# Designing a minibinder against a GAF domain-containing protein from a Bdellovibrionales bacterium

Target sequence: MSEHFLAYIRAHIEALREELGADAMSVYERDEEERVARLLAWAGEKPREIAPFDVPPVGTCAKTGKGILIEKKHERPKFRSLVIVPLEAHGEQFGVLNCASEKAEYFKSQKLLTAVRSVAEMLARQWSTPGTEHLH

Starting binder sequence: MSEEPLLQIHVELKDDGEIELELVDENGVEENAPEFLNSSDRKFSKKLRKILKKIYKAYKEGDEEELDKAIDELIELLIRWVFGDDDDDDQ

The two are predicted to dock like this:
Amino acid sequence: MSEHFLAYIRAHIEALREELGADAMSVYERDEEERVARLLAWAGEKPREIAPFDVPPVGTCAKTGKGILIEKKHERPKFRSLVIVPLEAHGEQFGVLNCASEKAEYFKSQKLLTAVRSVAEMLARQWSTPGTEHLH
Amino acid sequence: MSEEPLLQIHVELKDDGEIELELVDENGVEENAPEFLNSSDRKFSKKLRKILKKIYKAYKEGDEEELDKAIDELIELLIRWVFGDDDDDDQ
């Protein structure tokens, strides 16, 4: 992964986090051979470095390619809303995008979900482009 | 831009008190999630089984307040595990 593409990912998740008012955004790279997702970039609260495919919830998305929404109704814990979406293009999943908020039912808004999904699609398209390392 | 359904984690308490963890889309279609119960991460699996025992006990005793609290602990485990606080045993 080139430093320029990492900076591209980081800049976009930072901007999205600020635009949405989210508390954490992160991108993981899928490692199918080792069956883990590895942290590439984060903004706000830092998540775990490694998410194995068999350890939910990030690993579940990395394994299956299916997005997951988790909401907690009570004020604890620190994060109460989490959405996890795959970074995929052309039938191939490159990674996972996570977004978390301290607000309950944060992702009930379709505008917020659409924004997260749109950035995920954009990052995946860039990731799938031949010569992505040359963008930077 | 196609909209793919998001899956939600459902905790289902069966009539016999057995607990199931399921992934369910917005249409109620269930997806199998055996990795929740068969995780290779020993710390995660241990914390999960401890919480499931709390849920079962509260259900069997009819303690609705403790049941709600124990279910919240399960959801908290899933969210907190993303952020690496795996040694913090908030009971």

All structures and binding outcomes here are computed predictions, not measurements.

## Trial 1

Problem: In a binder loop, what happens on changing serine 39 to valine?

Solution: Computed binding goes down. The binder's Ser39 hydrogen-bonds to the backbone of the target's Asp54, which valine's side chain cannot do. That loss may matter, but the variant has no reliable pose to confirm it. The starting binder stays.

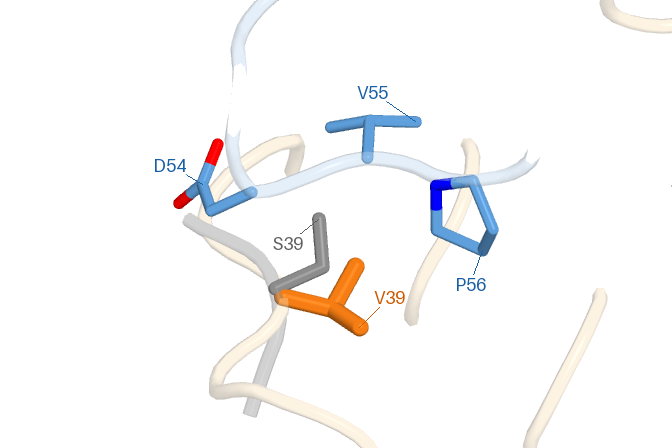
Serine 39 to valine near the target's Asp54, Val55 and Pro56, with the old side chain gray, the new one orange and target residues blue. Here and below, any dashes link polar atoms that lie close in one sampled model; the text follows the consensus of the predictions, so the two can differ.

## Trial 2

Problem: How does the binder fare with leucine 7 to isoleucine and phenylalanine 36 to aspartate?

Solution: The pair is expected to hurt. Leu7, in the binder's first strand, rests against the target's Lys66 and forms backbone hydrogen bonds with its Gly67 and Leu69. The binder's loop residue Phe36 covers the target's Pro56, a nonpolar ring poorly suited to aspartate. The new pose is uncertain, and neither swap can be singled out.

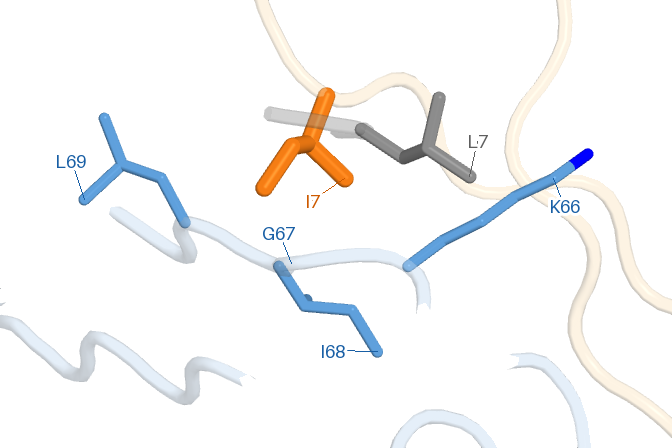
Leucine 7 to isoleucine beside the target's Lys66, Gly67, Ile68 and Leu69.

## Trial 3

Problem: What does leucine 6 to tyrosine do in the binder's first strand?

Solution: It is predicted to impair binding. The binder's Leu6 nestles among the target's Gly67, Leu69, Val83, Leu113 and Arg117. This largely nonpolar pocket may fit leucine better than a bulky ring with a hydroxyl, though tyrosine's placement remains unresolved.

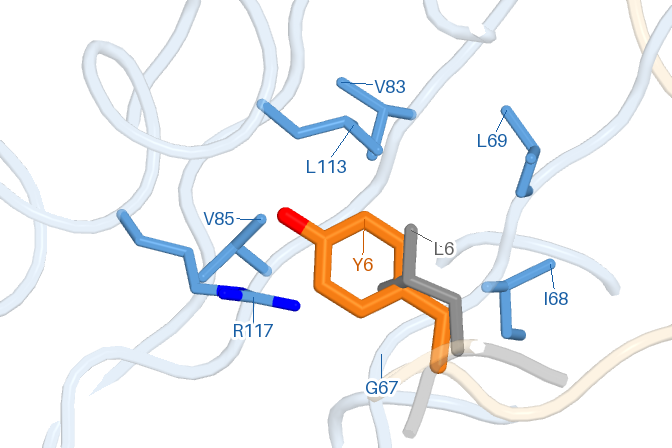
Leucine 6 to tyrosine among the target's Leu69, Val83, Leu113 and Arg117.

## Trial 4

Problem: What follows from changing the binder's phenylalanine 36 to histidine?

Solution: The variant underperforms in silico, and its pose is unreliable. Histidine keeps a ring but is smaller and more polar. Like the aspartate tried earlier, it probably makes a poorer cover for the target's Pro56.

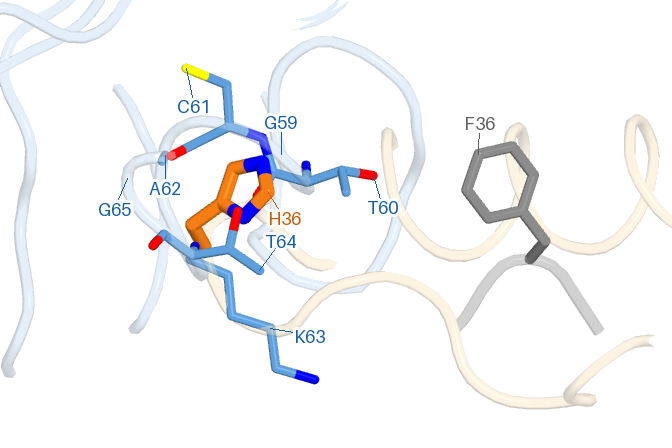
Phenylalanine 36 to histidine, overlaid on the earlier pose, near the target's Thr60, Lys63 and Thr64.

## Trial 5

Problem: What comes of glutamate 3 to leucine, leucine 6 to asparagine and valine 82 to methionine in the binder?

Solution: Together they are expected to hurt. The binder's residue 3 loses a faint touch on the target's Arg117, and its polar Asn6 makes no lasting contact where leucine filled the pocket. In the binder's second helix, Met82 keeps valine's backbone bond to the target's Arg48 and its contact with Val58, but trades the target's Pro57 for Pro47, Leu82 and Asn98. The vacated pocket is a plausible cause, though not an isolated one.

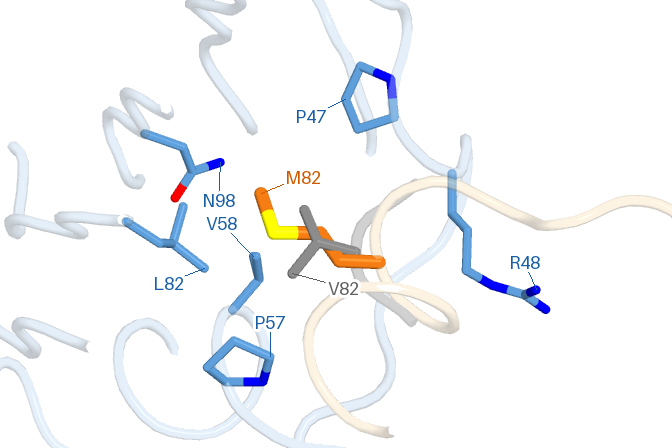
Valine 82 to methionine among the target's Pro47, Arg48, Val58, Leu82 and Asn98.

## Trial 6

Problem: How do methionine 1 to asparagine and leucine 6 to methionine affect the binder?

Solution: Computed binding drops, and no dependable pose emerges. The binder's Met1 has no stable hold on the target, so suspicion falls on position 6. Methionine is nonpolar but unbranched and flexible, suggesting that the pocket selects for shape too.

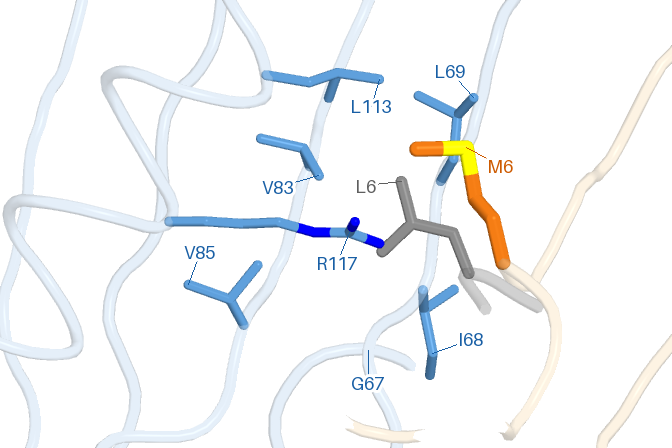
Leucine 6 to methionine, overlaid on the earlier pose, near the target's Leu69, Val83 and Leu113.

## Trial 7

Problem: What if the binder takes proline 5 to tyrosine, isoleucine 79 to tyrosine and valine 82 to alanine?

Solution: The set is predicted to impair binding severely. The binder's Pro5 only grazes the target, but its Ile79 lies against the target's Ile70, Phe79 and Arg80, and its Val82 against Pro57 and Val58. Enlarging one helix side chain while shrinking another may spoil the fit, but there is no trustworthy pose to show it.

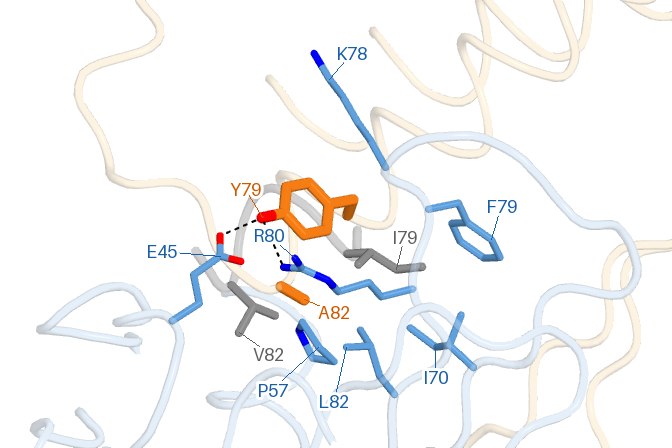
Isoleucine 79 to tyrosine and valine 82 to alanine near the target's Pro57, Ile70, Phe79 and Arg80.

## Trial 8

Problem: In the binder's second helix, what is the effect of glutamate 76 to aspartate?

Solution: Computed binding goes up. The binder's Glu76 leans on the target's Lys72, while Asp76 meets both Lys72 and Pro77. The shorter side chain keeps a negative charge near the lysine and perhaps fits more snugly. Elsewhere, the binder's Leu23 gains contact with the target's Thr60. This becomes the best design so far.

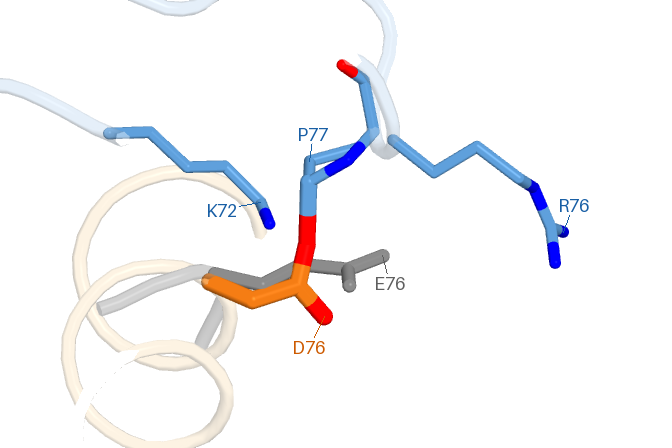
Glutamate 76 to aspartate beside the target's Lys72, Arg76 and Pro77.

## Trial 9

Problem: What results from isoleucine 19 to valine with tryptophan 81 to tyrosine in the binder?

Solution: The pair is predicted to improve binding. The binder's strand position 19 stays clear of the target. In its second helix, Tyr81 retains tryptophan's packing and backbone hydrogen bond with the target's Arg48, and adds contact with Pro52 and Val55. The smaller ring may settle better on these nonpolar residues, although Val19 could also contribute. Both swaps are carried forward.

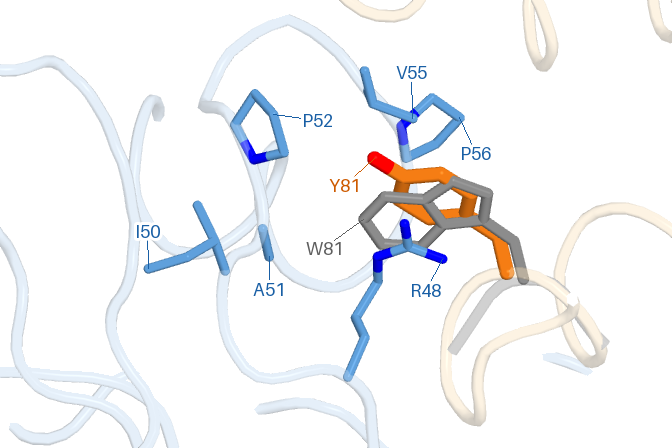
Tryptophan 81 to tyrosine near the target's Arg48, Pro52 and Val55.

## Trial 10

Problem: How does the binder respond to valine 11 to proline, glutamate 22 to glutamine and lysine 46 to arginine?

Solution: It outperforms the best design so far in silico. These binder positions, in the first strand, second strand and first helix, make no sustained target contact before or after, so the contacts do not explain the gain. An effect on the binder's own fold is possible. All three swaps are kept.

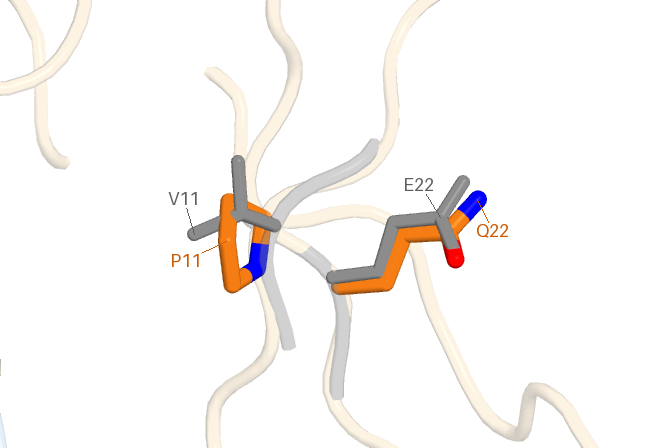
Valine 11 to proline and glutamate 22 to glutamine, with no target residue close enough to draw.

## Trial 11

Problem: What do methionine 1 to asparagine, serine 39 to valine and phenylalanine 83 to methionine do to the binder?

Solution: They are expected to hurt. The binder's residue 1 stops brushing the target's Glu88, and its Val39 gives up serine's contact with Asp54. At the end of the binder's second helix, Phe83 sits among the target's Ala24, Glu45, Pro47, Phe79 and Ala100; methionine trades Ala24 for Leu82. Val39 is a reasonable suspect, having lowered computed binding alone.

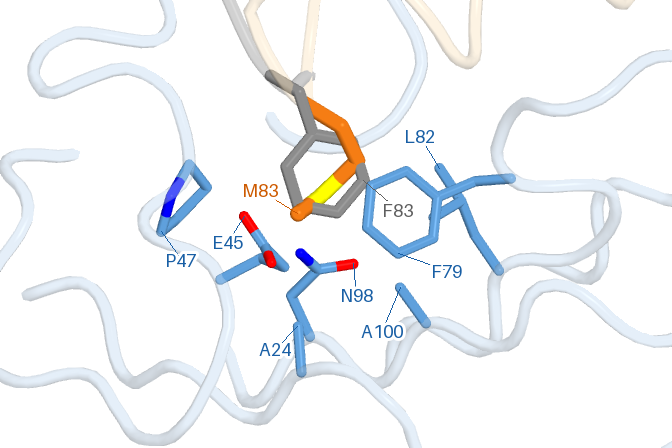
Phenylalanine 83 to methionine among the target's Ala24, Pro47, Phe79 and Leu82.

## Trial 12

Problem: In the binder's second strand, what does leucine 23 to phenylalanine bring?

Solution: Computed binding falls sharply. The binder's Leu23 rests on the target's Thr60, whereas Phe23 reaches Pro56 and Ile68 instead. The binder's Ile9 loses the target's Pro56, and its Ile79 loses Ile70, suggesting that the larger ring disturbs the surrounding fit.

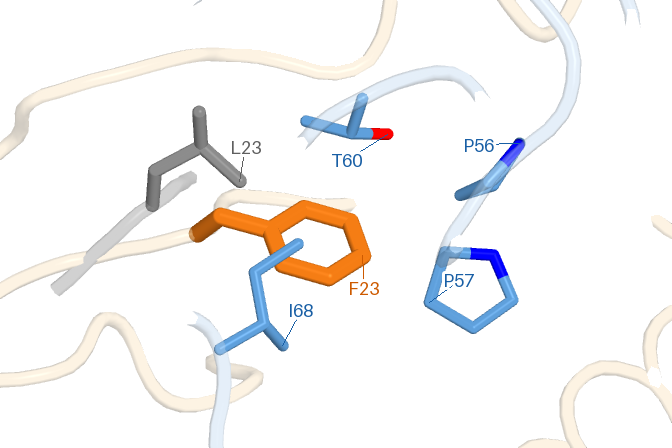
Leucine 23 to phenylalanine near the target's Pro56, Thr60 and Ile68.

## Trial 13

Problem: And what about leucine 23 to alanine in the binder?

Solution: This variant underperforms by a wide margin in silico. The binder's Ala23 falls short of the target's Thr60, and its Ile9 again loses Pro56. With larger and smaller side chains both costly, leucine seems to supply the volume this spot needs.

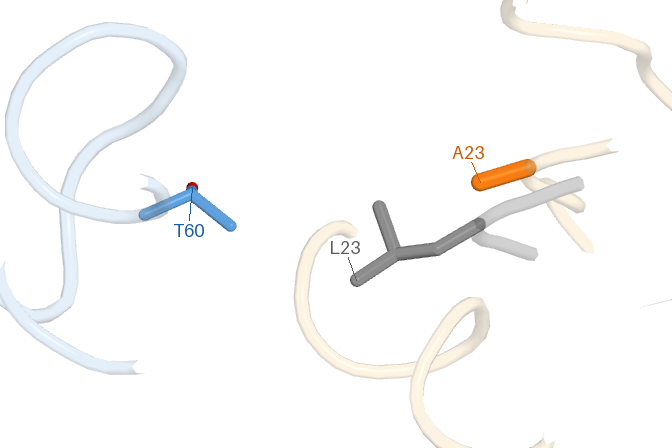
Leucine 23 to alanine beside the target's Thr60.

## Trial 14

Problem: How does the binder do with leucine 6 to tyrosine plus asparagine 38 to aspartate?

Solution: The combination is expected to hurt greatly. The binder's loop position 38 stays off the target. Its Tyr6 gains the target's Ile68, Val85 and a hydrogen bond to Arg117, but leaves Leu69. The binder's Ile9 also loses the target's Pro56, and its Tyr81 loses the backbone bond to Arg48. New local contacts may come at the expense of the wider fit.

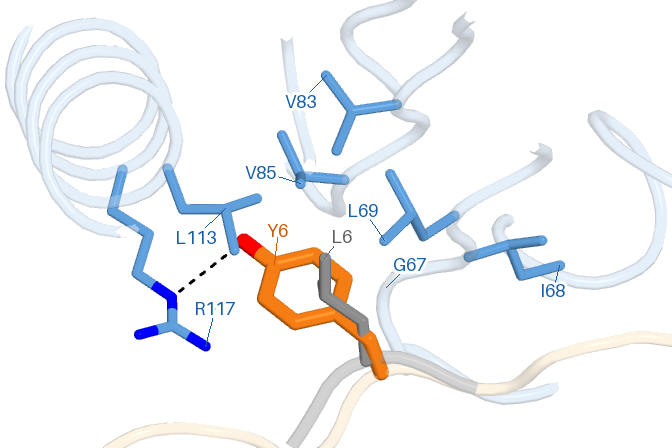
Leucine 6 to tyrosine among the target's Ile68, Val83, Val85 and Arg117.

## Trial 15

Problem: What happens to the binder with leucine 6 to tyrosine, proline 34 to valine and phenylalanine 83 to methionine?

Solution: Computed binding goes down steeply. The binder's Met83 keeps phenylalanine's partners, and its loop position 34 remains out of contact. Its Tyr6, however, holds only the target's Leu69, and its Leu7 loses the backbone bond to Gly67. A dislodged first strand is a plausible explanation, consistent with tyrosine's earlier results.

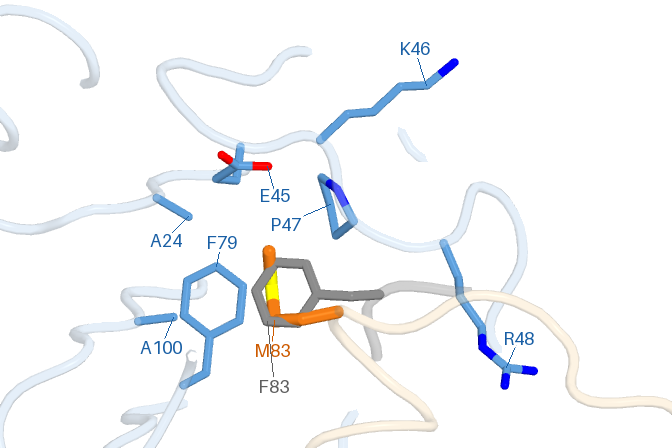
Phenylalanine 83 to methionine near the target's Ala24, Glu45, Pro47, Phe79 and Ala100.

## Trial 16

Problem: At the binder's N-terminus, what is the effect of methionine 1 to tyrosine?

Solution: Computed binding is about unchanged. The binder's Met1 only skims the target's Glu88, and Tyr1 finds no lasting partner, so little seems to be at stake. The swap is not kept.

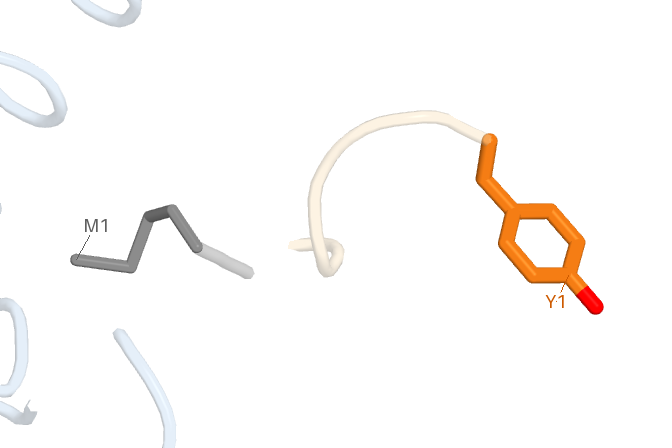
Methionine 1 to tyrosine, with the old binder overlaid on the new pose and no target residue close enough to draw.

## Trial 17

Problem: What comes of proline 5 to glycine with phenylalanine 83 to methionine in the binder?

Solution: The variant roughly ties in silico and is set aside. The binder's loop position 5 trades a light touch on the target's Arg117 for equally light ones on Lys66 and Gly67. Its Met83 loses the target's Ala24 but keeps phenylalanine's other partners. Methionine thus appears tolerable here, hinting that its companion swaps drove the earlier drops.

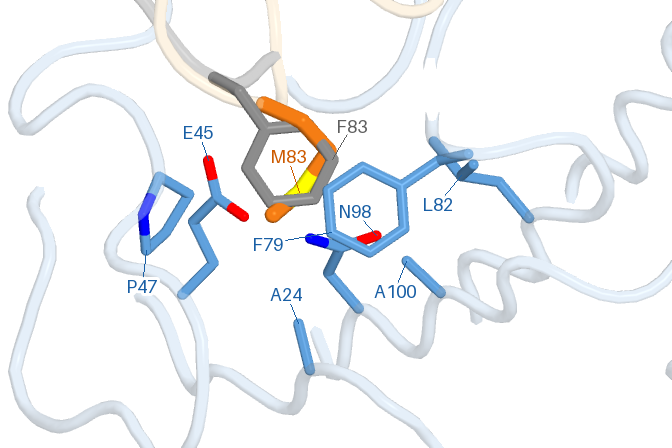
Phenylalanine 83 to methionine near the target's Glu45, Pro47, Phe79 and Ala100.

## Trial 18

Problem: How do glutamate 31 to arginine and aspartate 89 to glutamate affect the binder?

Solution: They are predicted to impair binding heavily. Glu31, in the binder's third strand, just grazes the target's Thr64, but arginine there puts a positive charge close to the target's Lys66. The binder's Leu23 also loses the target's Thr60. Repulsion is the likelier cause, since the binder's tail position 89 makes no firm contact in either form.

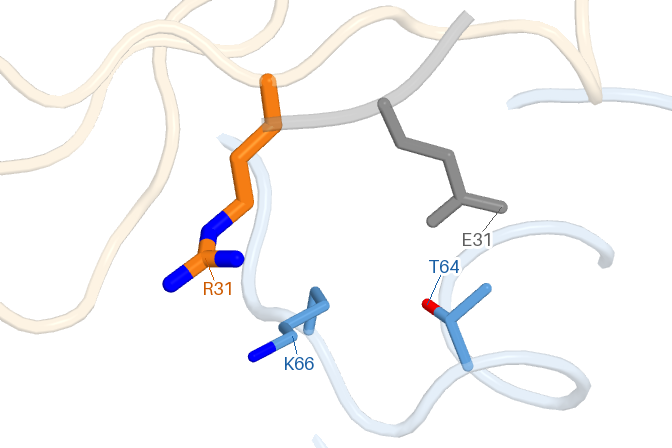
Glutamate 31 to arginine near the target's Thr64 and Lys66.

## Trial 19

Problem: What does serine 2 to leucine do in the binder's N-terminal loop?

Solution: It is expected to make little difference. The binder's Ser2 only brushes the target's Arg117, and Leu2 finds nothing steady to rest on. The swap is not kept.

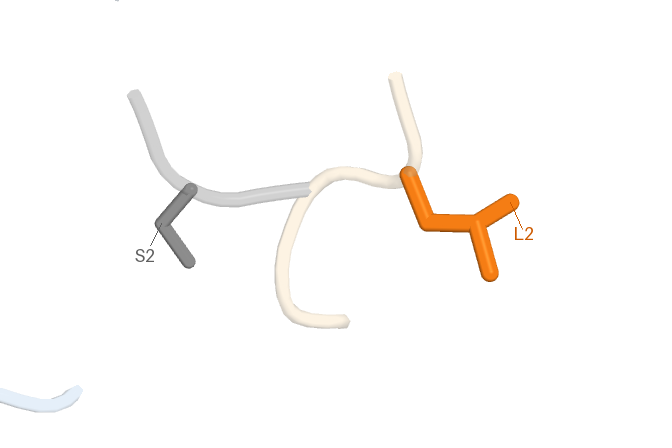
Serine 2 to leucine, with the old binder overlaid on the new pose and no target residue close enough to draw.

## The final design

The overall best comes from trial 10. It carries valine 11 to proline, isoleucine 19 to valine, glutamate 22 to glutamine, lysine 46 to arginine, glutamate 76 to aspartate and tryptophan 81 to tyrosine. It far outperforms the starting binder in silico, with a confidently modelled interface.

Final sequence: MSEEPLLQIHPELKDDGEVELQLVDENGVEENAPEFLNSSDRKFSRKLRKILKKIYKAYKEGDEEELDKAIDELIDLLIRYVFGDDDDDDQ

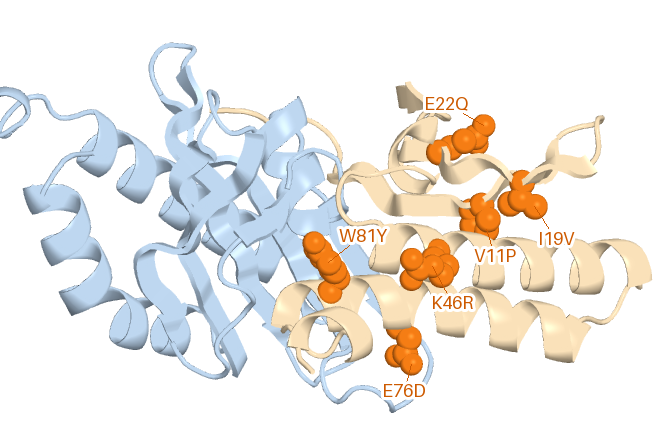
The final complex, with the target pale blue, the binder pale orange and side chains that differ from the start as orange spheres.

## What this target wants from a binder

The predictions favor well-fitted nonpolar side chains at the heart of the interface. The binder's Leu6 fills the pocket by the target's Leu69, Val83 and Leu113, while its Leu7 pairs with the target's backbone. The binder's Leu23 rests on the target's Thr60, and its Ile9, Phe36, Phe44 and Leu78 surround Pro56. In the binder's second helix, Ile79, Tyr81, Val82 and Phe83 extend the packing, with positions 81 and 82 bonding through their backbones to the target's Arg48. Methionine appears acceptable at binder position 83.

At the edges, the predictions favor the binder's Ser39 by the target's Asp54, and acidic residues facing the target's lysines: the binder's Asp72 and Asp76 at Lys72, Asp68 at Lys73, Glu30 at Lys66 and Glu35 at Lys63.

They argue against replacing the binder's Leu6, resizing its Leu23, making its position 36 polar or putting valine at 39, and probably against a positive charge near the target's Lys66. Single swaps at the binder's first two positions change computed binding little.